# Reading a Nanobody Interface on Gluconokinase, One Mutation at a Time

The target is gluconokinase, an enzyme that phosphorylates gluconate. The binder is a nanobody, a single antibody domain that reaches its target mainly through three loops, CDR1, CDR2 and CDR3. Residues are numbered sequentially along each chain.

Target sequence: MSVRIVVMGPSGSGKSTVGAFLAGSLGARFIDGDDLHPRENVRKMAAGVPLDDADRQPWLRVVGEILQSEERIVVACSALRRVYRDVIRGEAPDTFFAELAIDRAVLEERMRLRVDHFMPAALLDSQLQTLESLEADEEGIRVDAAADVRTASALIAAAVGER

Starting nanobody: EVQLVESGGGLVQAGGSLRLSCAASGFTSRIFATTWYRQAPGKEREWVAAILDDGETMYADSVKGRFTISRDNSKNTVYLQMNSLKPEDTAVYYCNVHIIPRRGVFKSYWGQGTQVTVSS

Computed backbone of the complex, before any changes:
Amino acid sequence: MSVRIVVMGPSGSGKSTVGAFLAGSLGARFIDGDDLHPRENVRKMAAGVPLDDADRQPWLRVVGEILQSEERIVVACSALRRVYRDVIRGEAPDTFFAELAIDRAVLEERMRLRVDHFMPAALLDSQLQTLESLEADEEGIRVDAAADVRTASALIAAAVGER
Amino acid sequence: EVQLVESGGGLVQAGGSLRLSCAASGFTSRIFATTWYRQAPGKEREWVAAILDDGETMYADSVKGRFTISRDNSKNTVYLQMNSLKPEDTAVYYCNVHIIPRRGVFKSYWGQGTQVTVSS
Repeated sequence: MSVRIVVMGPSGSGKSTVGAFLAGSLGARFIDGDDLHPRENVRKMAAGVPLDDADRQPWLRVVGEILQSEERIVVACSALRRVYRDVIRGEAPDTFFAELAIDRAVLEERMRLRVDHFMPAALLDSQLQTLESLEADEEGIRVDAAADVRTASALIAAAVGER
Repeated sequence: EVQLVESGGGLVQAGGSLRLSCAASGFTSRIFATTWYRQAPGKEREWVAAILDDGETMYADSVKGRFTISRDNSKNTVYLQMNSLKPEDTAVYYCNVHIIPRRGVFKSYWGQGTQVTVSS
């Protein structure tokens, strides 16, 4: 049976750490979704220009395409809005979403403490305002971001097995 | 209606013991996992322990050997036995329960929390 998982959540929620650990435990490939951006998006981000939904569309399609091309794969991708997740599922319909849920105050404190911070606090607020948590008809799990990596991975892996 | 009630908190001297309970009622689906968290004033919520429906248990390093999570399926209740308590264990303790959905999202429910205070 295929295992296709997106670990989602805002920047700073632990997506890549949980995703990489989970992939290792499942014998699956891990990809950081940020590595899949087309060259045009990379140029915009390097120039400090925020991406819009038109910029995201081709990127999200690539995320879905690579999910569908693999039997066992975990991708870390913010996927903050339902419509973004729908683009991914358009290419990979059996994708399971693992949302790392985090309180605004916790995320703000984590971002304040980072020395190599990529995203300013104001852009972080925009991500949290954009976030649309997993809806009842989506296949996935919400796990509190305070869970350690092993626990989050174990819950996600076990939930996928219960499907 | 779904209810998740923690109990068993209180004031205890360092080195003492408490047993917390997380009693679940009103769930129509089988419980998949129960997780204990704690939050001290001014600190982030911290994971403490988890028990899955297959009986697998996991513990934070800070509590290993002192805390034991267990489940009584006849009472639909999960316990956290806390021994050798230290002042740094002082926090509000919350349980979080995931249910197995008929379809869709394995979502979780939180209790209201129970205060544990460990005096030196």

Every structure here is a computed model, and every outcome is a forecast of how binding would change, not a laboratory result.

In the starting model, CDR3 does much of the work. Its V105 and F106 form backbone hydrogen bonds with the target's E138 and G140, while their side chains pack on surfaces that include I141. H98 also packs on I141, and its side chain hydrogen-bonds to the backbone of R142. In CDR1, R30 forms a salt bridge with the target's E162, and F32 packs on A158, A159 and E162. M58 in CDR2 packs on T151 and A154. The framework joins in too: E44 pairs with the target's R110, R45 with D103 and D144, and Y37, W47 and W110 pack nearby.

Each design below is compared with the parent sequence, meaning the best design so far.

## R30N, L52M and K107R

What happens if CDR1 takes R30N, CDR2 takes L52M and CDR3 takes K107R? The combination is computed to be strongly unfavorable, so the starting design remains the parent sequence. R30 had a salt bridge with the target's E162, L52 only grazed L155, and K107 had no steady contact. The new model has no trustworthy docked position. Neutral N30 cannot replace the salt bridge, which may contribute, but the three mutations were not separated.

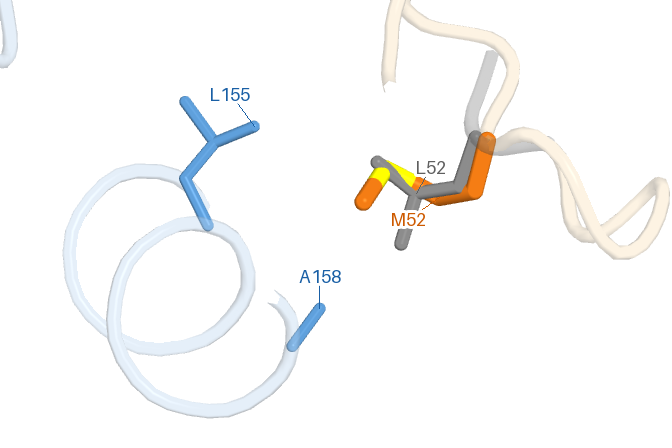
Close-up of L52M, with the old side chain in gray, the new one in orange, and the target's L155 and A158 in blue. Here and below, any dashes link polar atoms that lie close in one sampled model; the text goes by what most predictions agree on, which may be fewer bonds.

## R103E, F106V and S108G

Can CDR3 absorb R103E, F106V and S108G together? By the score this design is far inferior, and the parent sequence is unchanged. F106 had packed on the target's F96, I141, A159 and E162, whereas R103 and S108 made only light contacts. No reliable interface is predicted afterward. V is smaller than F and has no aromatic ring, so lost packing is a plausible factor. R103E also puts a negative charge near the target's E139, and the blame cannot be divided.

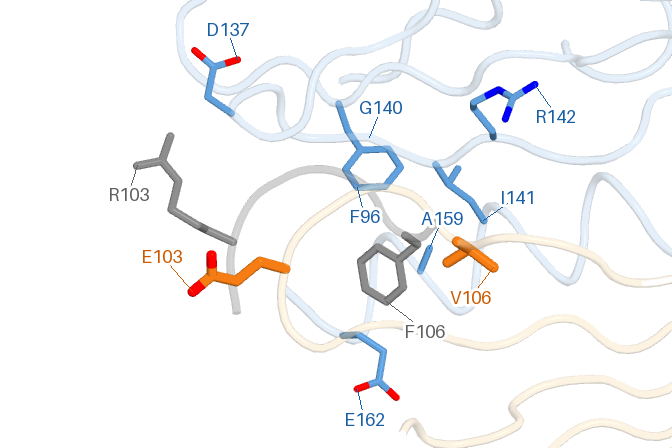
Close-up of F106V and R103E with the target's F96, D137, G140, I141, R142, A159 and E162.

## G104F

What if the smallest residue in CDR3, G104, becomes a large aromatic one? Predicted affinity falls sharply, and the parent sequence stays. G104 had used its backbone to hydrogen-bond with the target's E139. With F104, the model finds no dependable placement for the nanobody. The likely reason is size: a bulky side chain now has to fit where there was none.

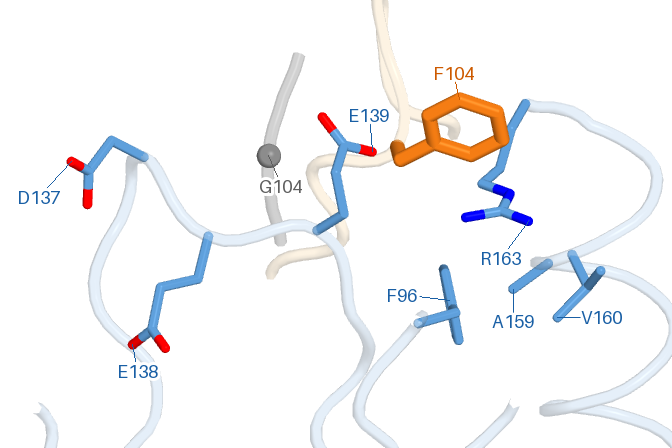
Close-up of G104F, laid onto the earlier design's pose, with the target's F96, D137, E138, E139, A159, V160 and R163.

## F32H, M58F and I100N

How does the interface respond to F32H in CDR1, M58F in CDR2 and I100N in CDR3? The predicted effect is positive, and this design becomes the parent sequence. H32 still packs on the target's A158 and A159, gives up F32's packing on E162, and gains a side-chain hydrogen bond to the backbone of L155. F58 keeps M58's packing on A154 but not on T151. I100 had barely met E162, and N100 has no steady contact. The new polar bond from H32 may help, though the gain belongs to the trio as tested.

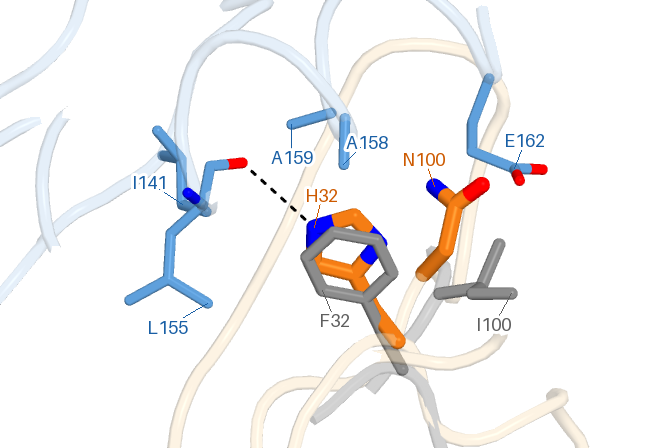
Close-up of F32H and I100N with the target's I141, L155, A158, A159 and E162.

## S108K

Would a long, positively charged side chain suit position 108, near the end of CDR3? This design ranks much lower, so the parent sequence does not change. S108 had only a light contact with the target's R142, yet K108 leaves the model without a credible binding arrangement. Like charges offer a reasonable explanation, since K108 brings a second positive charge close to R142.

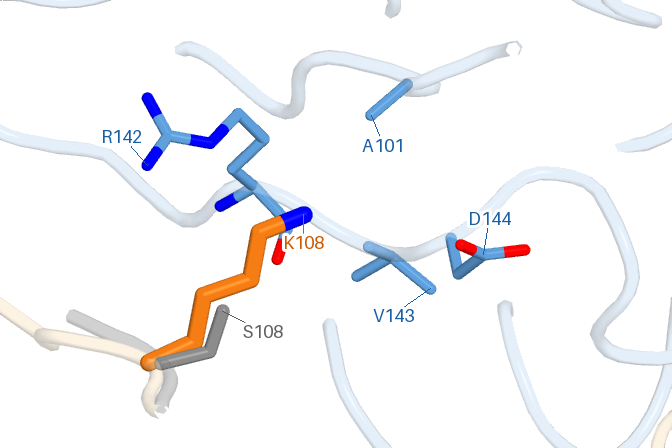
Close-up of S108K, laid onto the earlier design's pose, with the target's A101, R142, V143 and D144.

## A50N, H98Y and R102K

Do A50N in CDR2 and H98Y with R102K in CDR3 make a workable set? They are computed to be heavily unfavorable, and the parent sequence stands. A50 had brushed the target's T151, and R102 had lightly met A136 and D137. H98 was more engaged, packing on I141 and hydrogen-bonding through its side chain to the backbone of R142. None of these contacts can be relied on in the new model. Y98 is larger than H98 and may not fit the same space, but the other two mutations could also contribute.

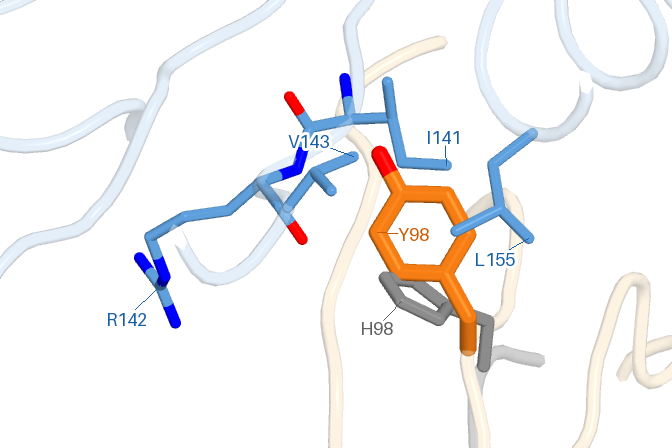
Close-up of H98Y, laid onto the earlier design's pose, with the target's I141, R142, V143 and L155.

## S108M

What does position 108 make of a long side chain with no charge? Predicted affinity rises, and S108M joins the parent sequence. Where S108 had only skimmed the target's R142, M108 packs on both R142 and V143. M is larger and more hydrophobic than S, so the added packing probably accounts for the gain. Unlike K108, it brings no positive charge toward R142.

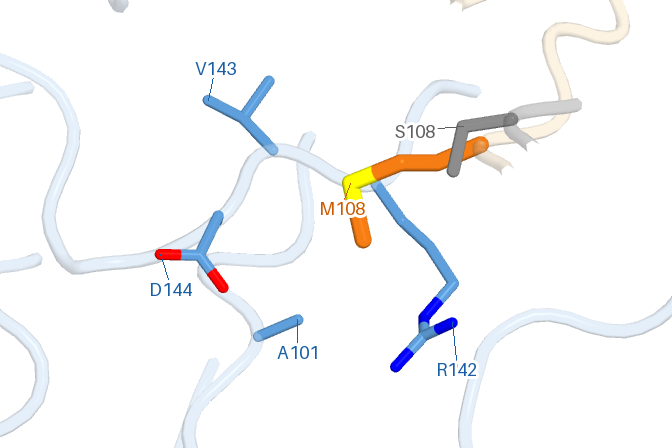
Close-up of S108M with the target's A101, R142, V143 and D144.

## H98N

Can a smaller polar residue stand in for H98? By the score the answer is a large step down, and the parent sequence is retained. H98 combined packing on the target's I141 with a side-chain hydrogen bond to the backbone of R142. With N98, no binding position is predicted with confidence. N can hydrogen-bond, but it is smaller and lacks the ring, so polarity alone may not be enough here.

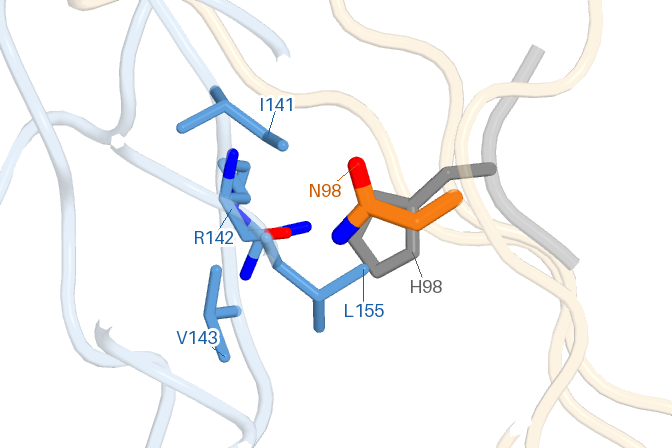
Close-up of H98N, laid onto the earlier design's pose, with the target's I141, R142, V143 and L155.

## V105A

How much does the size of V105, in the middle of CDR3, matter? V105A ranks lower, a plain loss without a collapse of the model, and the parent sequence carries on. Both V105 and A105 lightly touch the target's A136, E138, E139 and G140, so the list of contacts does not itself explain the drop. A is smaller, and a less well filled surface is a reasonable inference.

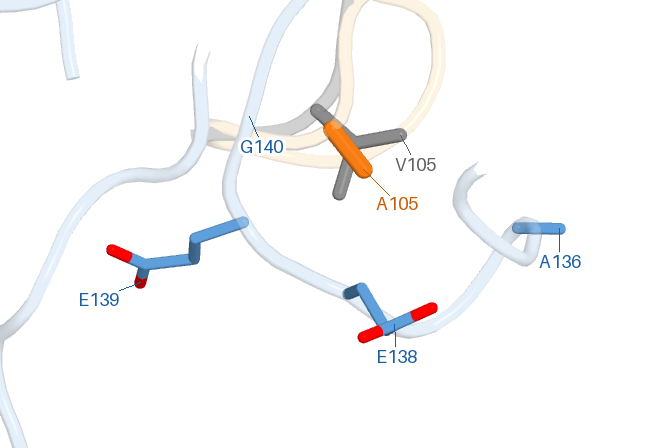
Close-up of V105A with the target's A136, E138, E139 and G140.

## F58Y, R103Y and F106L

What if F58Y in CDR2 is joined by R103Y and F106L in CDR3? The predicted effect is strongly negative, leaving the parent sequence as it was. F58 had packed on the target's A154. R103 had packed on R163 and hydrogen-bonded through its side chain to that residue's backbone. F106 had packed on F96, G140, I141 and A159. The altered design has no trusted pose. Losing the aromatic ring at 106 may hurt, but this combination cannot show which mutation matters most.

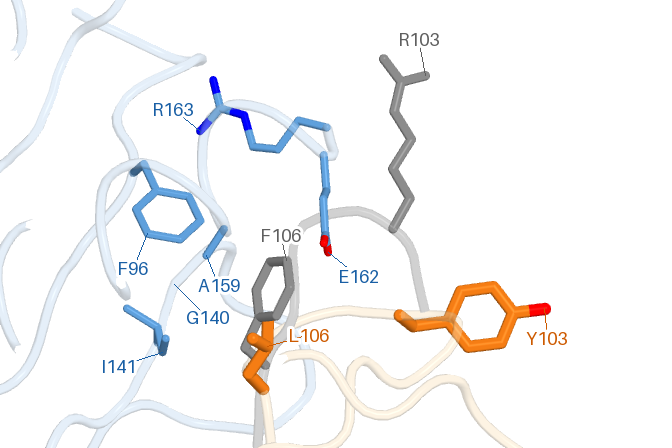
Close-up of F106L and R103Y with the target's F96, G140, I141, A159, E162 and R163.

## N100R

Does a positive charge at position 100 profit from the target's nearby E162? Predicted affinity is essentially unchanged, so N100 stays in the parent sequence. N100 had barely touched E162, while R100 packs on it and forms a salt bridge. Elsewhere, G104 gains a backbone hydrogen bond to E139 but loses the one with G140, and R103 no longer packs on R163. The new salt bridge may be offset by such losses.

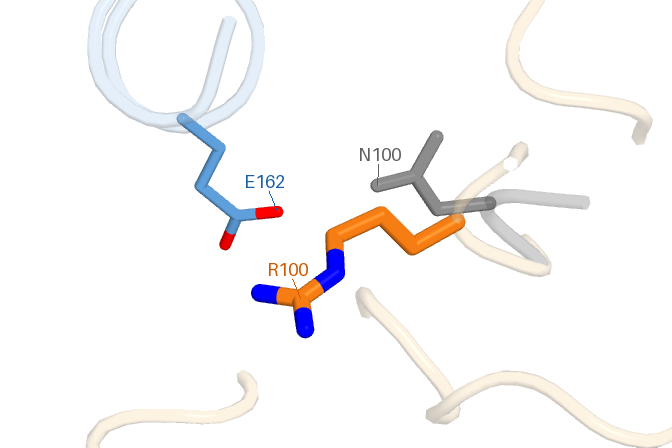
Close-up of N100R with the target's E162.

## H98D

Could a negative charge at position 98 work beside the target's R142? It is computed to be very unfavorable, and the parent sequence keeps H98. The packing on I141 and the side-chain hydrogen bond to R142's backbone are no longer supported by a confident model. D, like N, is smaller than H and has no ring, which may explain why neither replaces it. The nearby positive charge does not rescue this design.

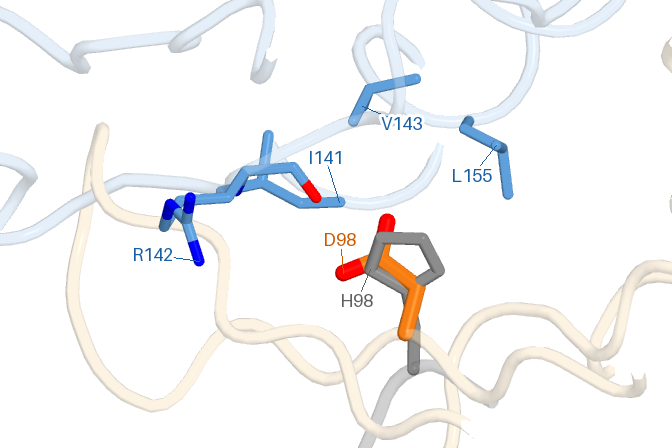
Close-up of H98D, laid onto the earlier design's pose, with the target's I141, R142, V143 and L155.

## K107N

What follows when K107, late in CDR3, gives up its charge and much of its length? K107N is superior by the score and enters the parent sequence. The residue itself makes little contact either way: K107 grazed the target's A136, and N107 grazes R142. Nearby, V105 regains packing on L134 and a backbone hydrogen bond with E138, while H32 loses a hydrogen bond to E162 and R103 loses its packing on R163. These mixed changes do not clearly explain the gain.

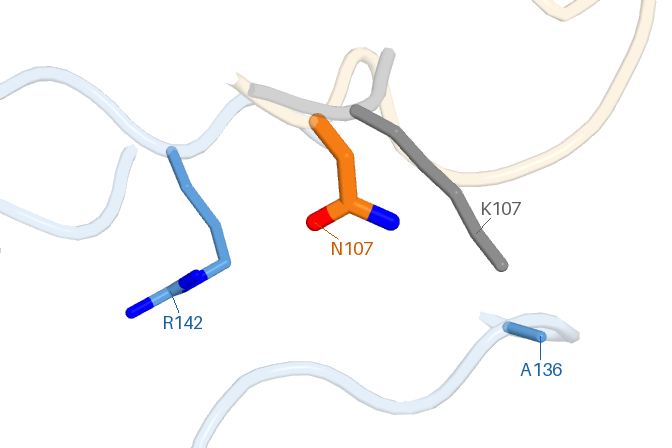
Close-up of K107N with the target's A136 and R142.

## A33M, N100E and N107T

Is there room for A33M in CDR1 alongside N100E and N107T in CDR3? This design ranks far lower, and the parent sequence is kept. A33 had touched the target's L155 lightly, N100 had hydrogen-bonded to E162, and N107 had grazed R142. The model no longer gives a convincing interface. E100 would face E162 with the same negative charge, a likely problem, although the larger M33 or T107 could share responsibility.

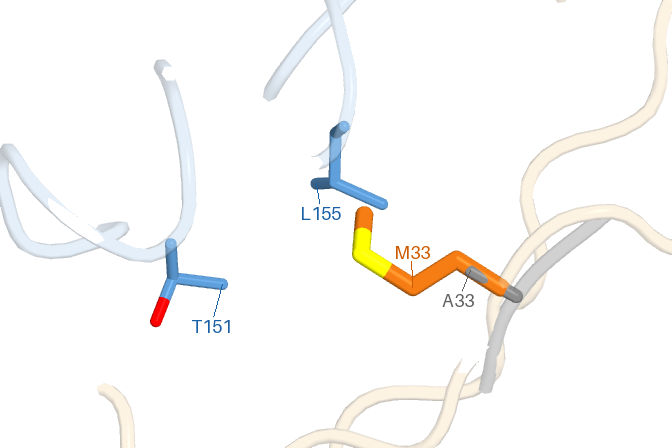
Close-up of A33M, laid onto the earlier design's pose, with the target's T151 and L155.

## V105D

Will position 105 accept a negative charge in place of a hydrophobic side chain? Predicted affinity falls steeply, so V105 remains in the parent sequence. V105 had packed on the target's L134, A136, E138 and I141, with a backbone hydrogen bond to E138. D105 leaves no dependable pose. A charged residue suits hydrophobic packing poorly, and the neighboring E138 is also negative.

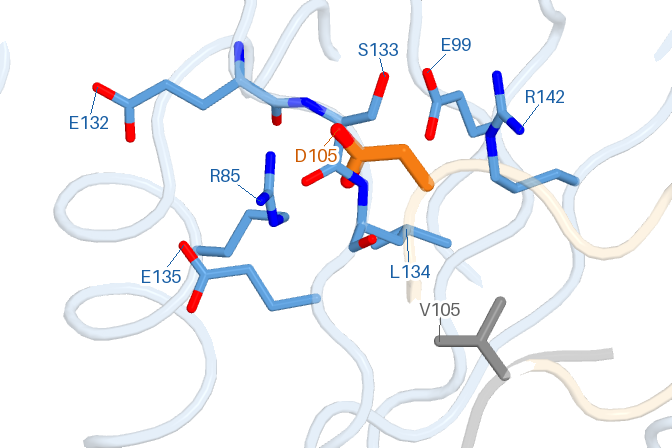
Close-up of V105D, laid onto the earlier design's pose, with the target's R85, E99, E132, S133, L134, E135 and R142.

## G104N

Might position 104 tolerate a side chain more modest than F? G104N is far inferior by the score, and the parent sequence holds. G104's backbone had hydrogen-bonded to the target's E139 and R163 and paired with the backbone of G140. N104 keeps only light contacts with A136, D137, E138 and G140, and V105 loses its packing on I141. Any side chain here may disturb the close backbone fit, which would also suit the result for F104.

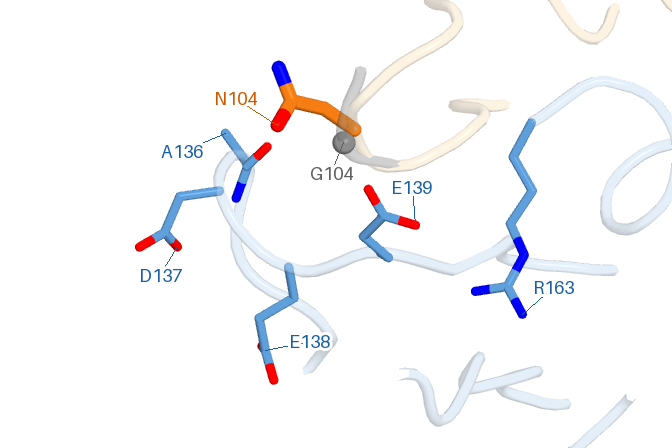
Close-up of G104N with the target's A136, D137, E138, E139 and R163.

## The design that emerges

The overall best design carries F32H, M58F, I100N, K107N and S108M, and it ranks far above the starting nanobody. Its interface is modelled with confidence.

Final nanobody: EVQLVESGGGLVQAGGSLRLSCAASGFTSRIHATTWYRQAPGKEREWVAAILDDGETFYADSVKGRFTISRDNSKNTVYLQMNSLKPEDTAVYYCNVHINPRRGVFNMYWGQGTQVTVSS

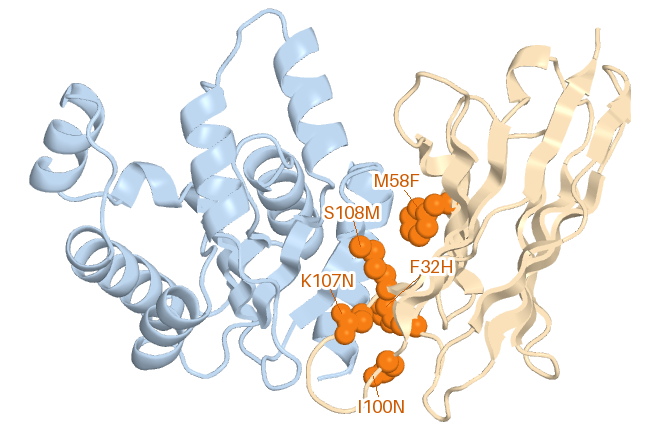
The whole final complex, with the target in pale blue, the nanobody in pale orange, and the side chains that differ from the start shown as orange spheres.

## What this target wants from a binder

The predictions favor a CDR3 that lies close along the target's E138 to R142. Position 104 should stay G, since both F and N cost dearly. Position 105 favors V: A is weaker, and D is much worse. Position 98 favors H, which both packs on I141 and hydrogen-bonds to R142's backbone; N and D each fail alone, and Y fails in company. F106 looks valuable for its broad aromatic packing, but V and L were tried there only alongside other mutations.

Next to the target's R142 and V143, position 108 favors a long, uncharged, hydrophobic side chain such as M, and K is best avoided. Position 107 favors N over K, for reasons the contacts leave open. H32, F58 and N100 are favored as a group, without proof of their separate worth. At position 100, R is no better than N despite its salt bridge with E162, and E is a doubtful choice beside that same acid.

The framework offers support through E44 with the target's R110, R45 with D144, and packing by Y37, W47 and W110. None of these was varied, so their importance is inferred only from the model. The broader lesson is to match charge and size to the immediate neighbors, and to protect close backbone contacts before adding new side-chain ones.